Designing a minibinder for a putative Se/S carrier protein-like domain

The target is a putative Se/S carrier protein-like domain-containing protein from Clostridiaceae.

Target sequence: MDNYFIIVFNNTHNAIEGEKTLKKENIAVTIMPTPSQITQSCGISIKFEEKDLNIIENMVQEEKLHIKNIYNKKEGQFIKII

Starting binder sequence: DEALEELKKEVYEALYRVFMAQVRRAERRVKELGLDEEVFMKFYQILFEQLREAHEAASEIFDELRAQQ

Folding the sequences together gives this model.
Amino acid sequence: MDNYFIIVFNNTHNAIEGEKTLKKENIAVTIMPTPSQITQSCGISIKFEEKDLNIIENMVQEEKLHIKNIYNKKEGQFIKII
Amino acid sequence: DEALEELKKEVYEALYRVFMAQVRRAERRVKELGLDEEVFMKFYQILFEQLREAHEAASEIFDELRAQQ
Repeated sequence: MDNYFIIVFNNTHNAIEGEKTLKKENIAVTIMPTPSQITQSCGISIKFEEKDLNIIENMVQEEKLHIKNIYNKKEGQFIKII
Repeated sequence: DEALEELKKEVYEALYRVFMAQVRRAERRVKELGLDEEVFMKFYQILFEQLREAHEAASEIFDELRAQQ
């Protein structure tokens, strides 16, 4: 099972703006439903790969992305890393 | 203008609710027909594209209304 990361958002606006910003930075992302294990979040999530983690974390710290959390999907489990 | 920002939030939430209703319907129908989850994911991405376009269009309208004040 491949290792990947998921961005979850507080609302639709942040999710849509997040996708736009990530695409402008040429980061390969996939829009997907928020996994049911993750509650109290917008139902729209963004999947990305480990190679982009550092760039995305910097974008969050610089407030270029407004997110709720980032999760790492490993071995069937979602592990919150932010 | 406070009233305009309130309307904007209401429109975005309404667009989201329509999107989610469509997603739930697509998921139900794909399951009923015994189709792959990949088929659902293709429809999910189409539905998201429609939401993004509607959201952007609404945003432009609100920007125009704000500029007229």

All structures and binding outcomes here are computed predictions, and none was measured in an assay.

What happens when the starting binder, the first reference, receives Y44F and L51D? The pair is predicted to be very harmful, leaving no reliable bound arrangement. In the reference, Tyr44 on the binder's second helix rests against target Ile31, Met32 and Pro33 and hydrogen bonds to the backbone of Met32 and Gly43. Phenylalanine lacks the hydroxyl for such bonds. Binder Leu51 grazes target Thr12, Ile16 and Ile44, mostly nonpolar surroundings that may suit aspartate poorly.

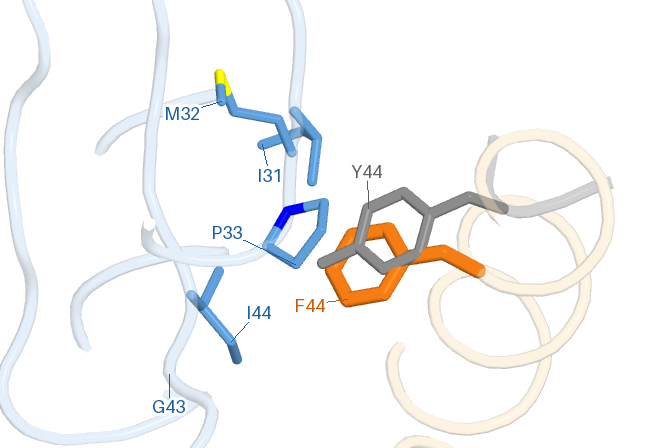
Y44F beside target Ile31, Met32, Pro33, Gly43 and Ile44, with the old side chain gray, the new one orange and target residues blue. The close-ups each come from a single predicted structure, whose polar contacts are dashed; the description keeps to bonds found in a majority of the models.

How do Y12F, Y16W, F40M and R52K fare together? They are predicted to be harmful. Tyr16, on the binder's first helix, lies against target Cys42 and Ile44 and hydrogen bonds to the Gly43 backbone, whereas tryptophan only brushes Thr12. Binder Met40 loses phenylalanine's contact with target Pro33. Binder Lys52 keeps the salt bridge to target Glu19, and binder position 12 stays out of contact, so the edits at 16 and 40 are the likelier causes.

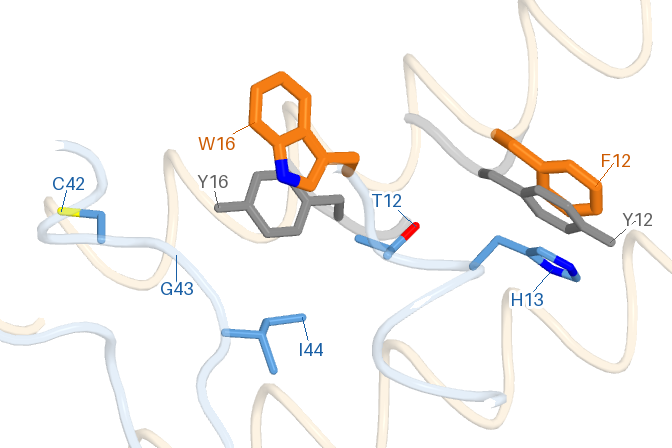
Y16W and Y12F with target Thr12, His13, Cys42, Gly43 and Ile44.

What do R52N and H55Q do? The combination is predicted to be severely harmful, and the binder cannot be placed with confidence. Asparagine lacks the charge that pairs binder Arg52 with target Glu19, and glutamine removes the ring that binder His55 sets against target His13 and Ile16. Either loss could loosen this end of the second helix.

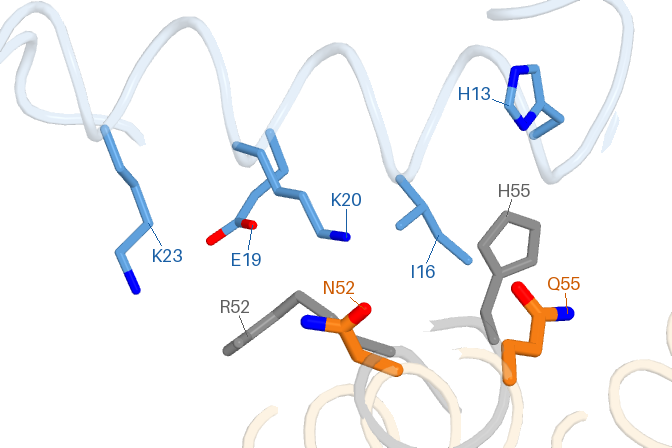
R52N and H55Q with target His13, Ile16, Glu19, Lys20 and Lys23.

What about Y16K with E56K? This trial is predicted to be harmful. Binder Lys16 only skims target Thr12 and Cys42, giving up tyrosine's packing and backbone hydrogen bond without a substitute. Binder position 56 makes no lasting contact before or after, which tentatively points to Lys16.

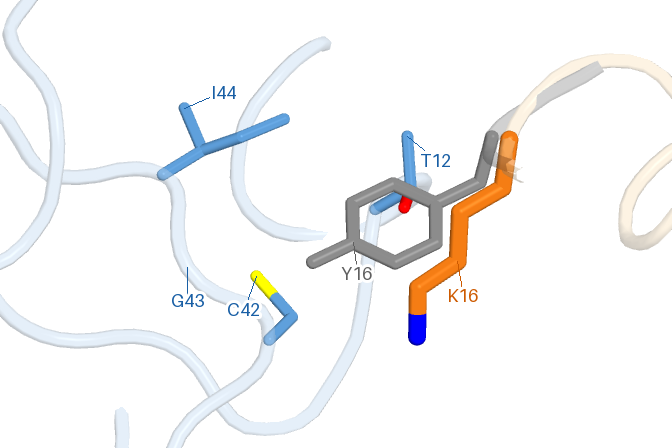
Y16K with target Thr12, Cys42, Gly43 and Ile44.

How does the binder respond to F19Y and Y44E? The change is predicted to be strongly harmful, with no dependable model of the complex. Binder Phe19 sits against target Ile44, where an added hydroxyl may lack a partner. Glutamate at binder position 44 replaces a broad ring with a charge facing target Ile31, Met32 and Pro33, probably a costly place to shed its surrounding water.

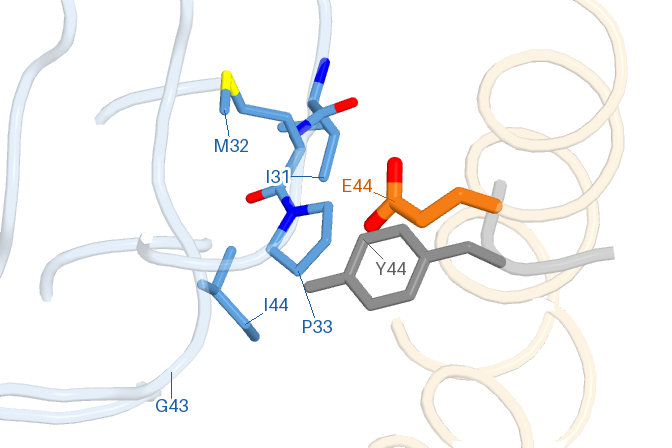
Y44E with target Ile31, Met32, Pro33, Gly43 and Ile44.

What comes of combining Y16Q, Y44W, F48D and L51E? The set is predicted to be very harmful, and the binder's position becomes uncertain. Binder Phe48 spans target Ile16, Glu19, Ile31 and Ile44, so aspartate would put a negative charge among isoleucines and near another acid. Binder Glu51 adds a further charge one helical turn away. These acids could explain the result, leaving the effects of binder Gln16 and Trp44 unknown.

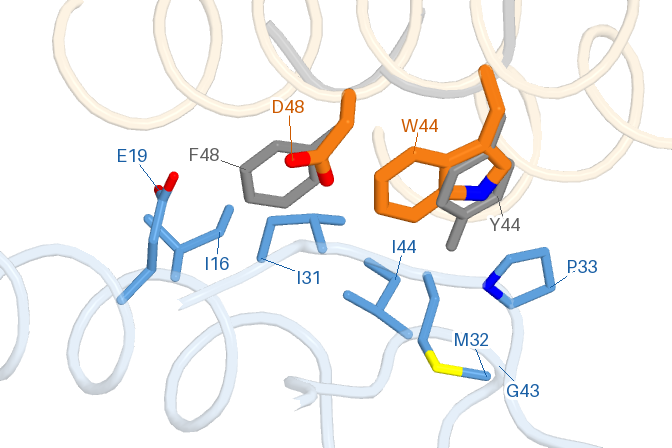
Y44W and F48D, laid onto the reference's pose, with target Ile16, Glu19, Ile31, Met32, Pro33, Gly43 and Ile44.

Where do F40M, Q45E, L51M and R52G lead? Together they are predicted to be highly harmful. Binder Met51 makes fuller contact with target Thr12 and Ile16, but Met40 leaves target Pro33, Glu45 loses a faint touch on target Thr30 and Ile31, and Gly52 forfeits the salt bridge to target Glu19. Binder Tyr16 also slips off target Cys42. Glycine's flexibility may additionally weaken the helix.

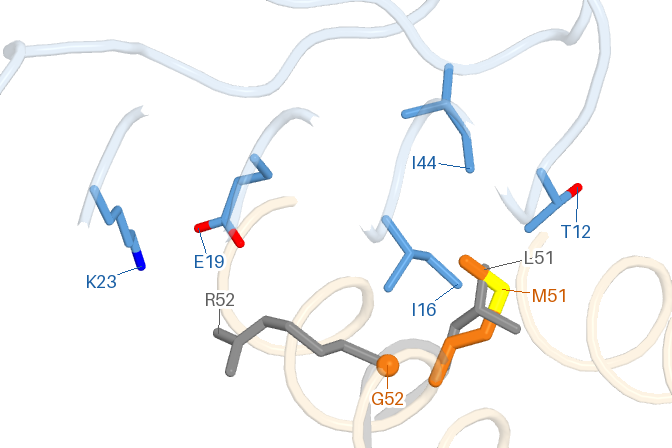
L51M and R52G with target Thr12, Ile16, Glu19, Lys23 and Ile44.

What is the effect of F40K and Y44K? It is predicted to be severely harmful, with no convincing docked structure. Both binder rings lie against target Pro33 in the reference. Flexible, charged lysines probably cover that nonpolar patch poorly, and may repel each other from neighboring turns.

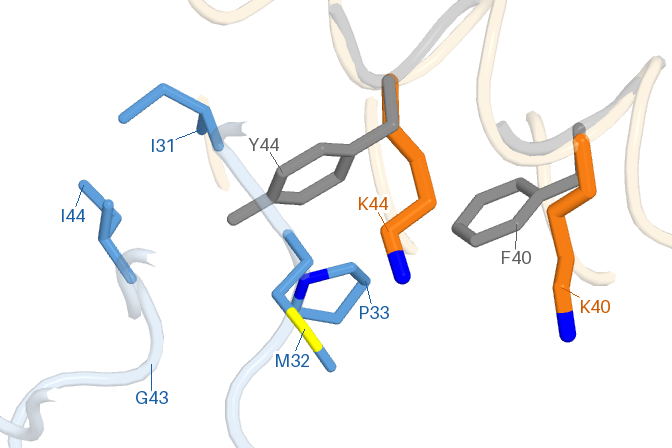
Y44K and F40K, laid onto the reference's pose, with target Ile31, Met32, Pro33, Gly43 and Ile44.

And Y16K paired with L51E? This pairing is predicted to be very harmful. Binder Lys16 touches target Cys42 but loses Ile44 and the Gly43 hydrogen bond, while binder Glu51 and His55 meet target Thr12. Y16K did less damage alongside E56K, suggesting that an acid at binder position 51 carries its own cost.

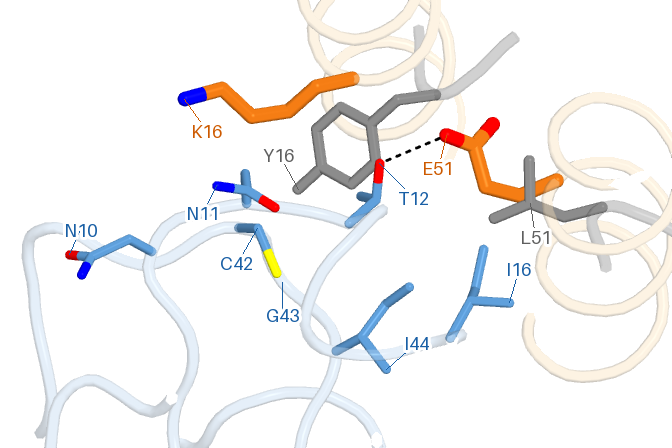
Y16K and L51E with target Thr12, Ile16, Cys42, Gly43 and Ile44.

What happens with Y16G and Y44W? The pair is predicted to be helpful and becomes the reference. Binder Trp44 covers target Ile31, Met32 and Pro33 and also reaches Ile44, while binder Gly16 scarcely meets Thr12. Both tyrosines' backbone hydrogen bonds disappear, so they are dispensable in this combination.

Elsewhere, binder Tyr12, Met20 and His55 gain contact with target His13, Cys42 and Glu17 respectively, while binder Met41 leaves target Met32 and Phe48 leaves target Ile16. Glycine may make room for the binder to settle around the larger ring, but neither edit can be credited alone.

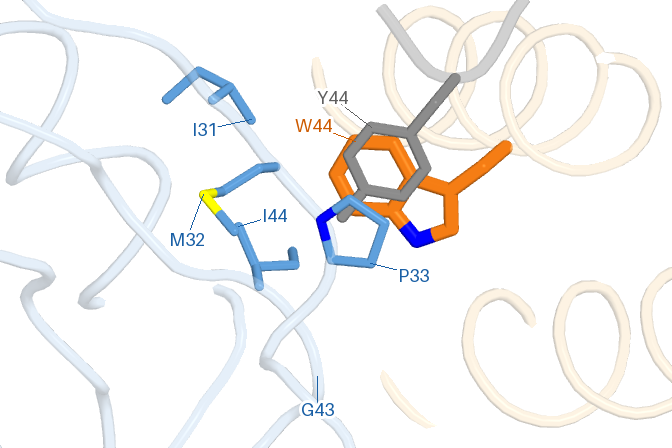
Y44W with target Ile31, Met32, Pro33, Gly43 and Ile44.

How does this reference take F48Y and H55D? These edits are predicted to be helpful, and both are carried forward. Binder Tyr48 keeps phenylalanine's contacts, regains target Ile16 and hydrogen bonds to Glu19, plausibly suiting a spot where nonpolar surface borders an acid. Binder Asp55 retains histidine's hydrogen bond to target His13, though it sits near the similarly charged Glu17. Salt bridges from binder Arg52 to target Glu19 and binder Glu56 to target Lys20 are lost, as is Arg52's unfavorable closeness to target Lys23.

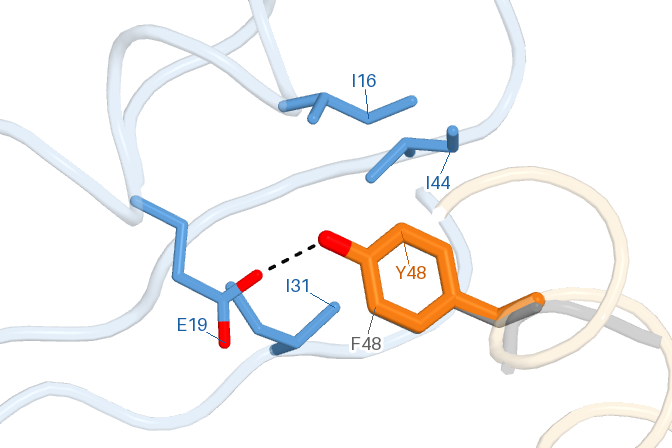
F48Y with target Ile16, Glu19, Ile31 and Ile44.

What follows from F19G and L51H? They are predicted to be strongly harmful, and no trustworthy complex emerges. Glycine removes the ring that binder Phe19 presents to target Ile44. Binder Leu51, by now resting on target Thr12 and Ile16, becomes a more polar ring that may fit there less well.

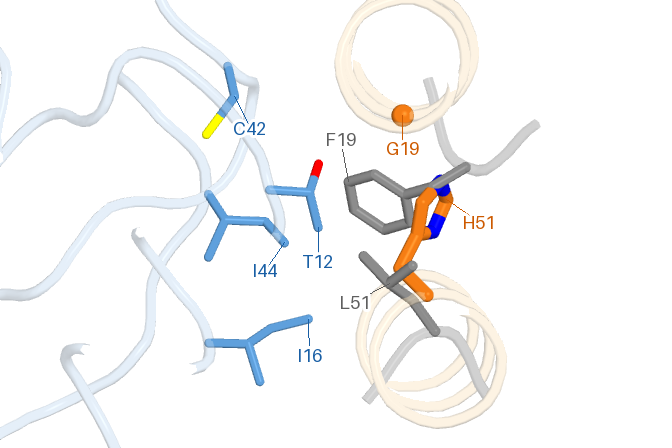
L51H and F19G with target Thr12, Ile16, Cys42 and Ile44.

How do F19L, M20P, L51M and S59Q turn out? The group is predicted to be very harmful. Contacts change modestly: binder Leu19 still meets target Ile44, Met51 keeps target Thr12 but loses Ile16, and Gln59 still grazes target His13. Binder Phe40 even regains target Pro33. Binder Pro20, lightly touching target Cys42 and Gly43, is a suspect because proline cannot donate the backbone hydrogen bond a helix needs.

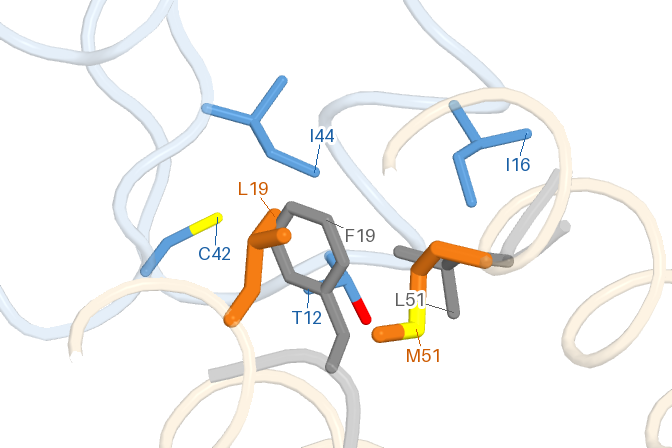
L51M and F19L with target Thr12, Ile16, Cys42 and Ile44.

What about R52M with D55S? The result is predicted to be highly harmful. Binder Met52 brushes target Ile16 and Glu19 just as arginine does. The shorter binder Ser55 loses both packing and the hydrogen bond at target His13, and binder Tyr48 comes away from target Ile16. Losing the hold on His13 is the likelier explanation.

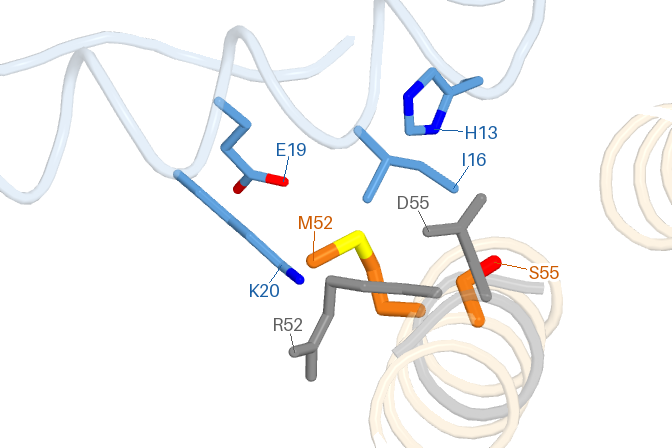
D55S and R52M with target His13, Ile16, Glu19 and Lys20.

What do Y12K, W44L, Y48V and D55I bring? They are predicted to be severely harmful. Binder Leu44 and Val48 both fall short of target Ile44, Val48 loses target Glu19, and binder Ile55 touches target His13 without a hydrogen bond. Binder Lys12 still meets His13. New contacts from binder Phe40 to target Pro33 and binder Arg52 to target Ile16 apparently cannot compensate, suggesting that nonpolar character needs reach and polar pairing too.

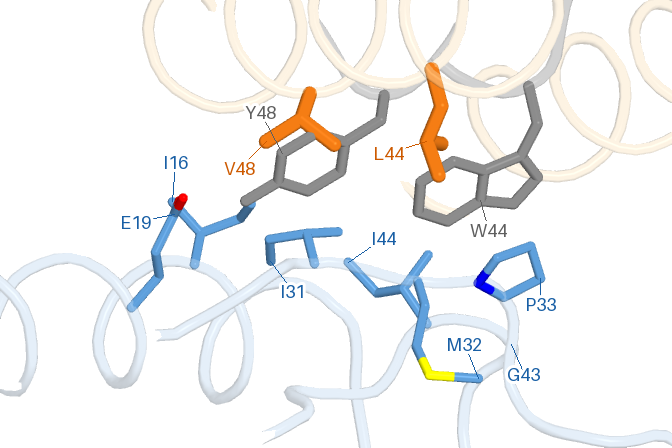
W44L and Y48V with target Ile16, Glu19, Ile31, Met32, Pro33, Gly43 and Ile44.

What changes with K8R, K9Q, E10R and Q45M? This set is predicted to be helpful and forms the next reference. Binder Met45 lies against target Ile31, where glutamine had no persistent contact, extending the nonpolar surface beside binder Trp44. That may explain the gain, although the other edits, which stay clear of the target, could act through helix stability or overall charge.

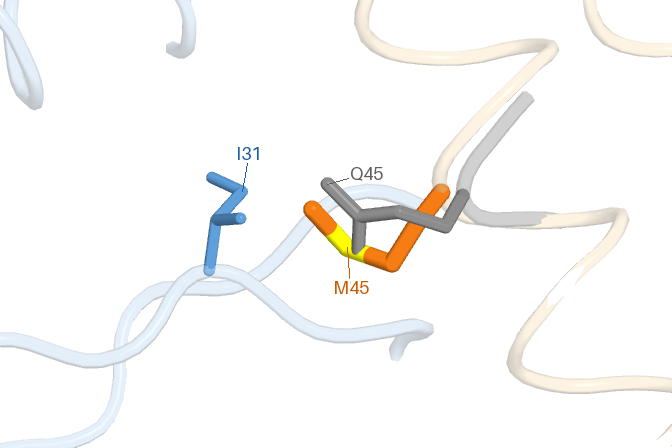
Q45M with target Ile31.

How do W44F and R52E compare with that reference? They are predicted to be harmful. The smaller binder Phe44 keeps target Met32 and Pro33 but loses Ile31 and Ile44. Binder Glu52 brings a negative charge near target Glu19, which arginine only lightly touched. Reduced coverage and repulsion could both contribute.

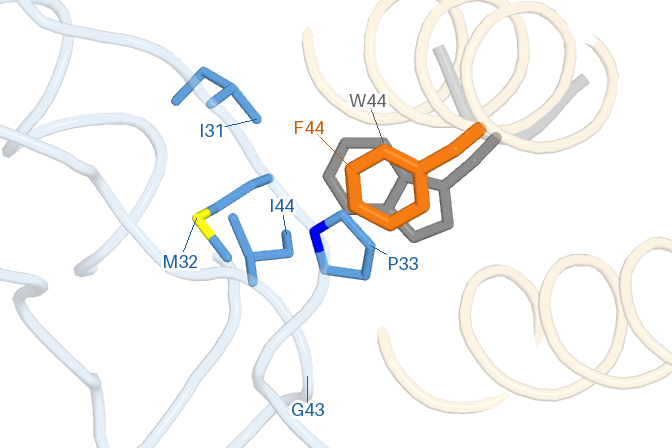
W44F with target Ile31, Met32, Pro33, Gly43 and Ile44.

What is the outcome of E53K and S59T? The pair is predicted to be harmless, with no clear gain, so the reference stays. Binder position 53 remains away from the target, and binder Thr59 skims target His13 as serine does. Binder Met20 gains contact with target Cys42 to little apparent effect.

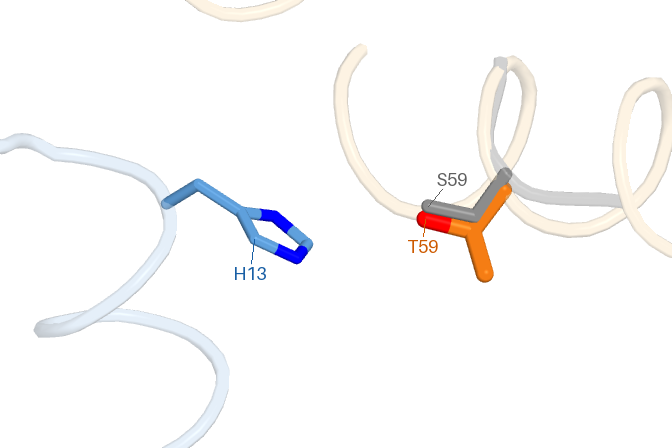
S59T with target His13.

What happens with M45S, L51F, D55E and S59T? These edits are predicted to be harmful. Binder Ser45 loses target Ile31, while binder Phe51 adds target Ile44, Glu55 preserves aspartate's contacts and Thr59 drifts from target His13. Binder Met20 and Arg52 gain target Cys42 and Ile16 respectively. Since S59T was tolerated before, losing methionine is a plausible cause, though the longer side chains at 51 and 55 may fit less well than their contacts imply.

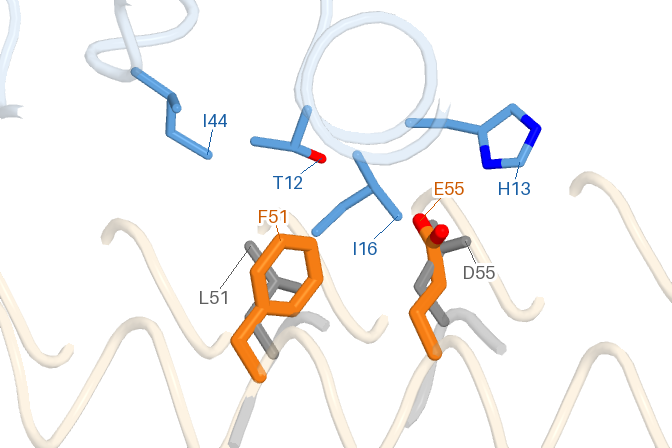
D55E and L51F with target Thr12, His13, Ile16 and Ile44.

Which design is best overall? It carries K8R, K9Q, E10R, Y16G, Y44W, Q45M, F48Y and H55D. It is predicted to bind far better than the starting design, with a confidently modelled interface.

Final binder sequence: DEALEELRQRVYEALGRVFMAQVRRAERRVKELGLDEEVFMKFWMILYEQLREADEAASEIFDELRAQQ

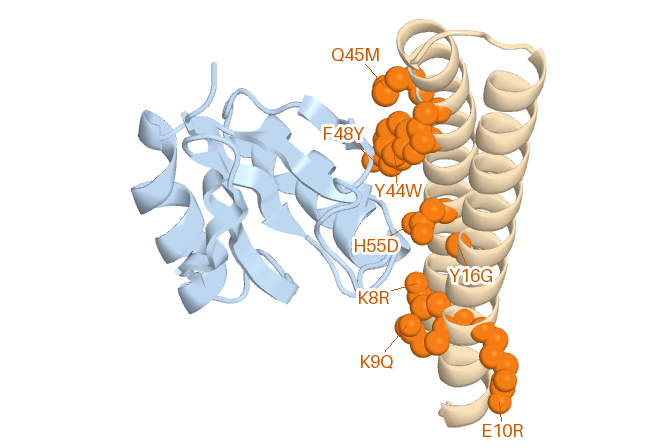
The final complex, with the target pale blue, the binder pale orange and side chains that differ from the start as orange spheres.

What does this target want from a binder? The predictions favor broad nonpolar coverage of its strand residues Ile31, Met32, Pro33 and Ile44, chiefly by tryptophan at binder position 44, accompanied by glycine at 16. Binder Met45 adds to the coverage of target Ile31, Met41 of Pro33, and Phe19 of Ile44, while binder Met20 meets target Gly43. Against the target's helix, they favor binder Tyr48 touching Ile16 and hydrogen bonding to Glu19, leucine at 51 against Thr12 and Ile16, and aspartate at 55 hydrogen bonding to His13, which binder Tyr12 also touches.

The predictions disfavor charges at binder positions 44, 48 and 51, smaller side chains at 44, 45 and 48, proline in the first helix, and losing the hydrogen bond at 55. Every trial replacing binder Arg52 fares worse, although its salt bridge is dispensable. Because edits always came in groups, these preferences are inferences from combinations.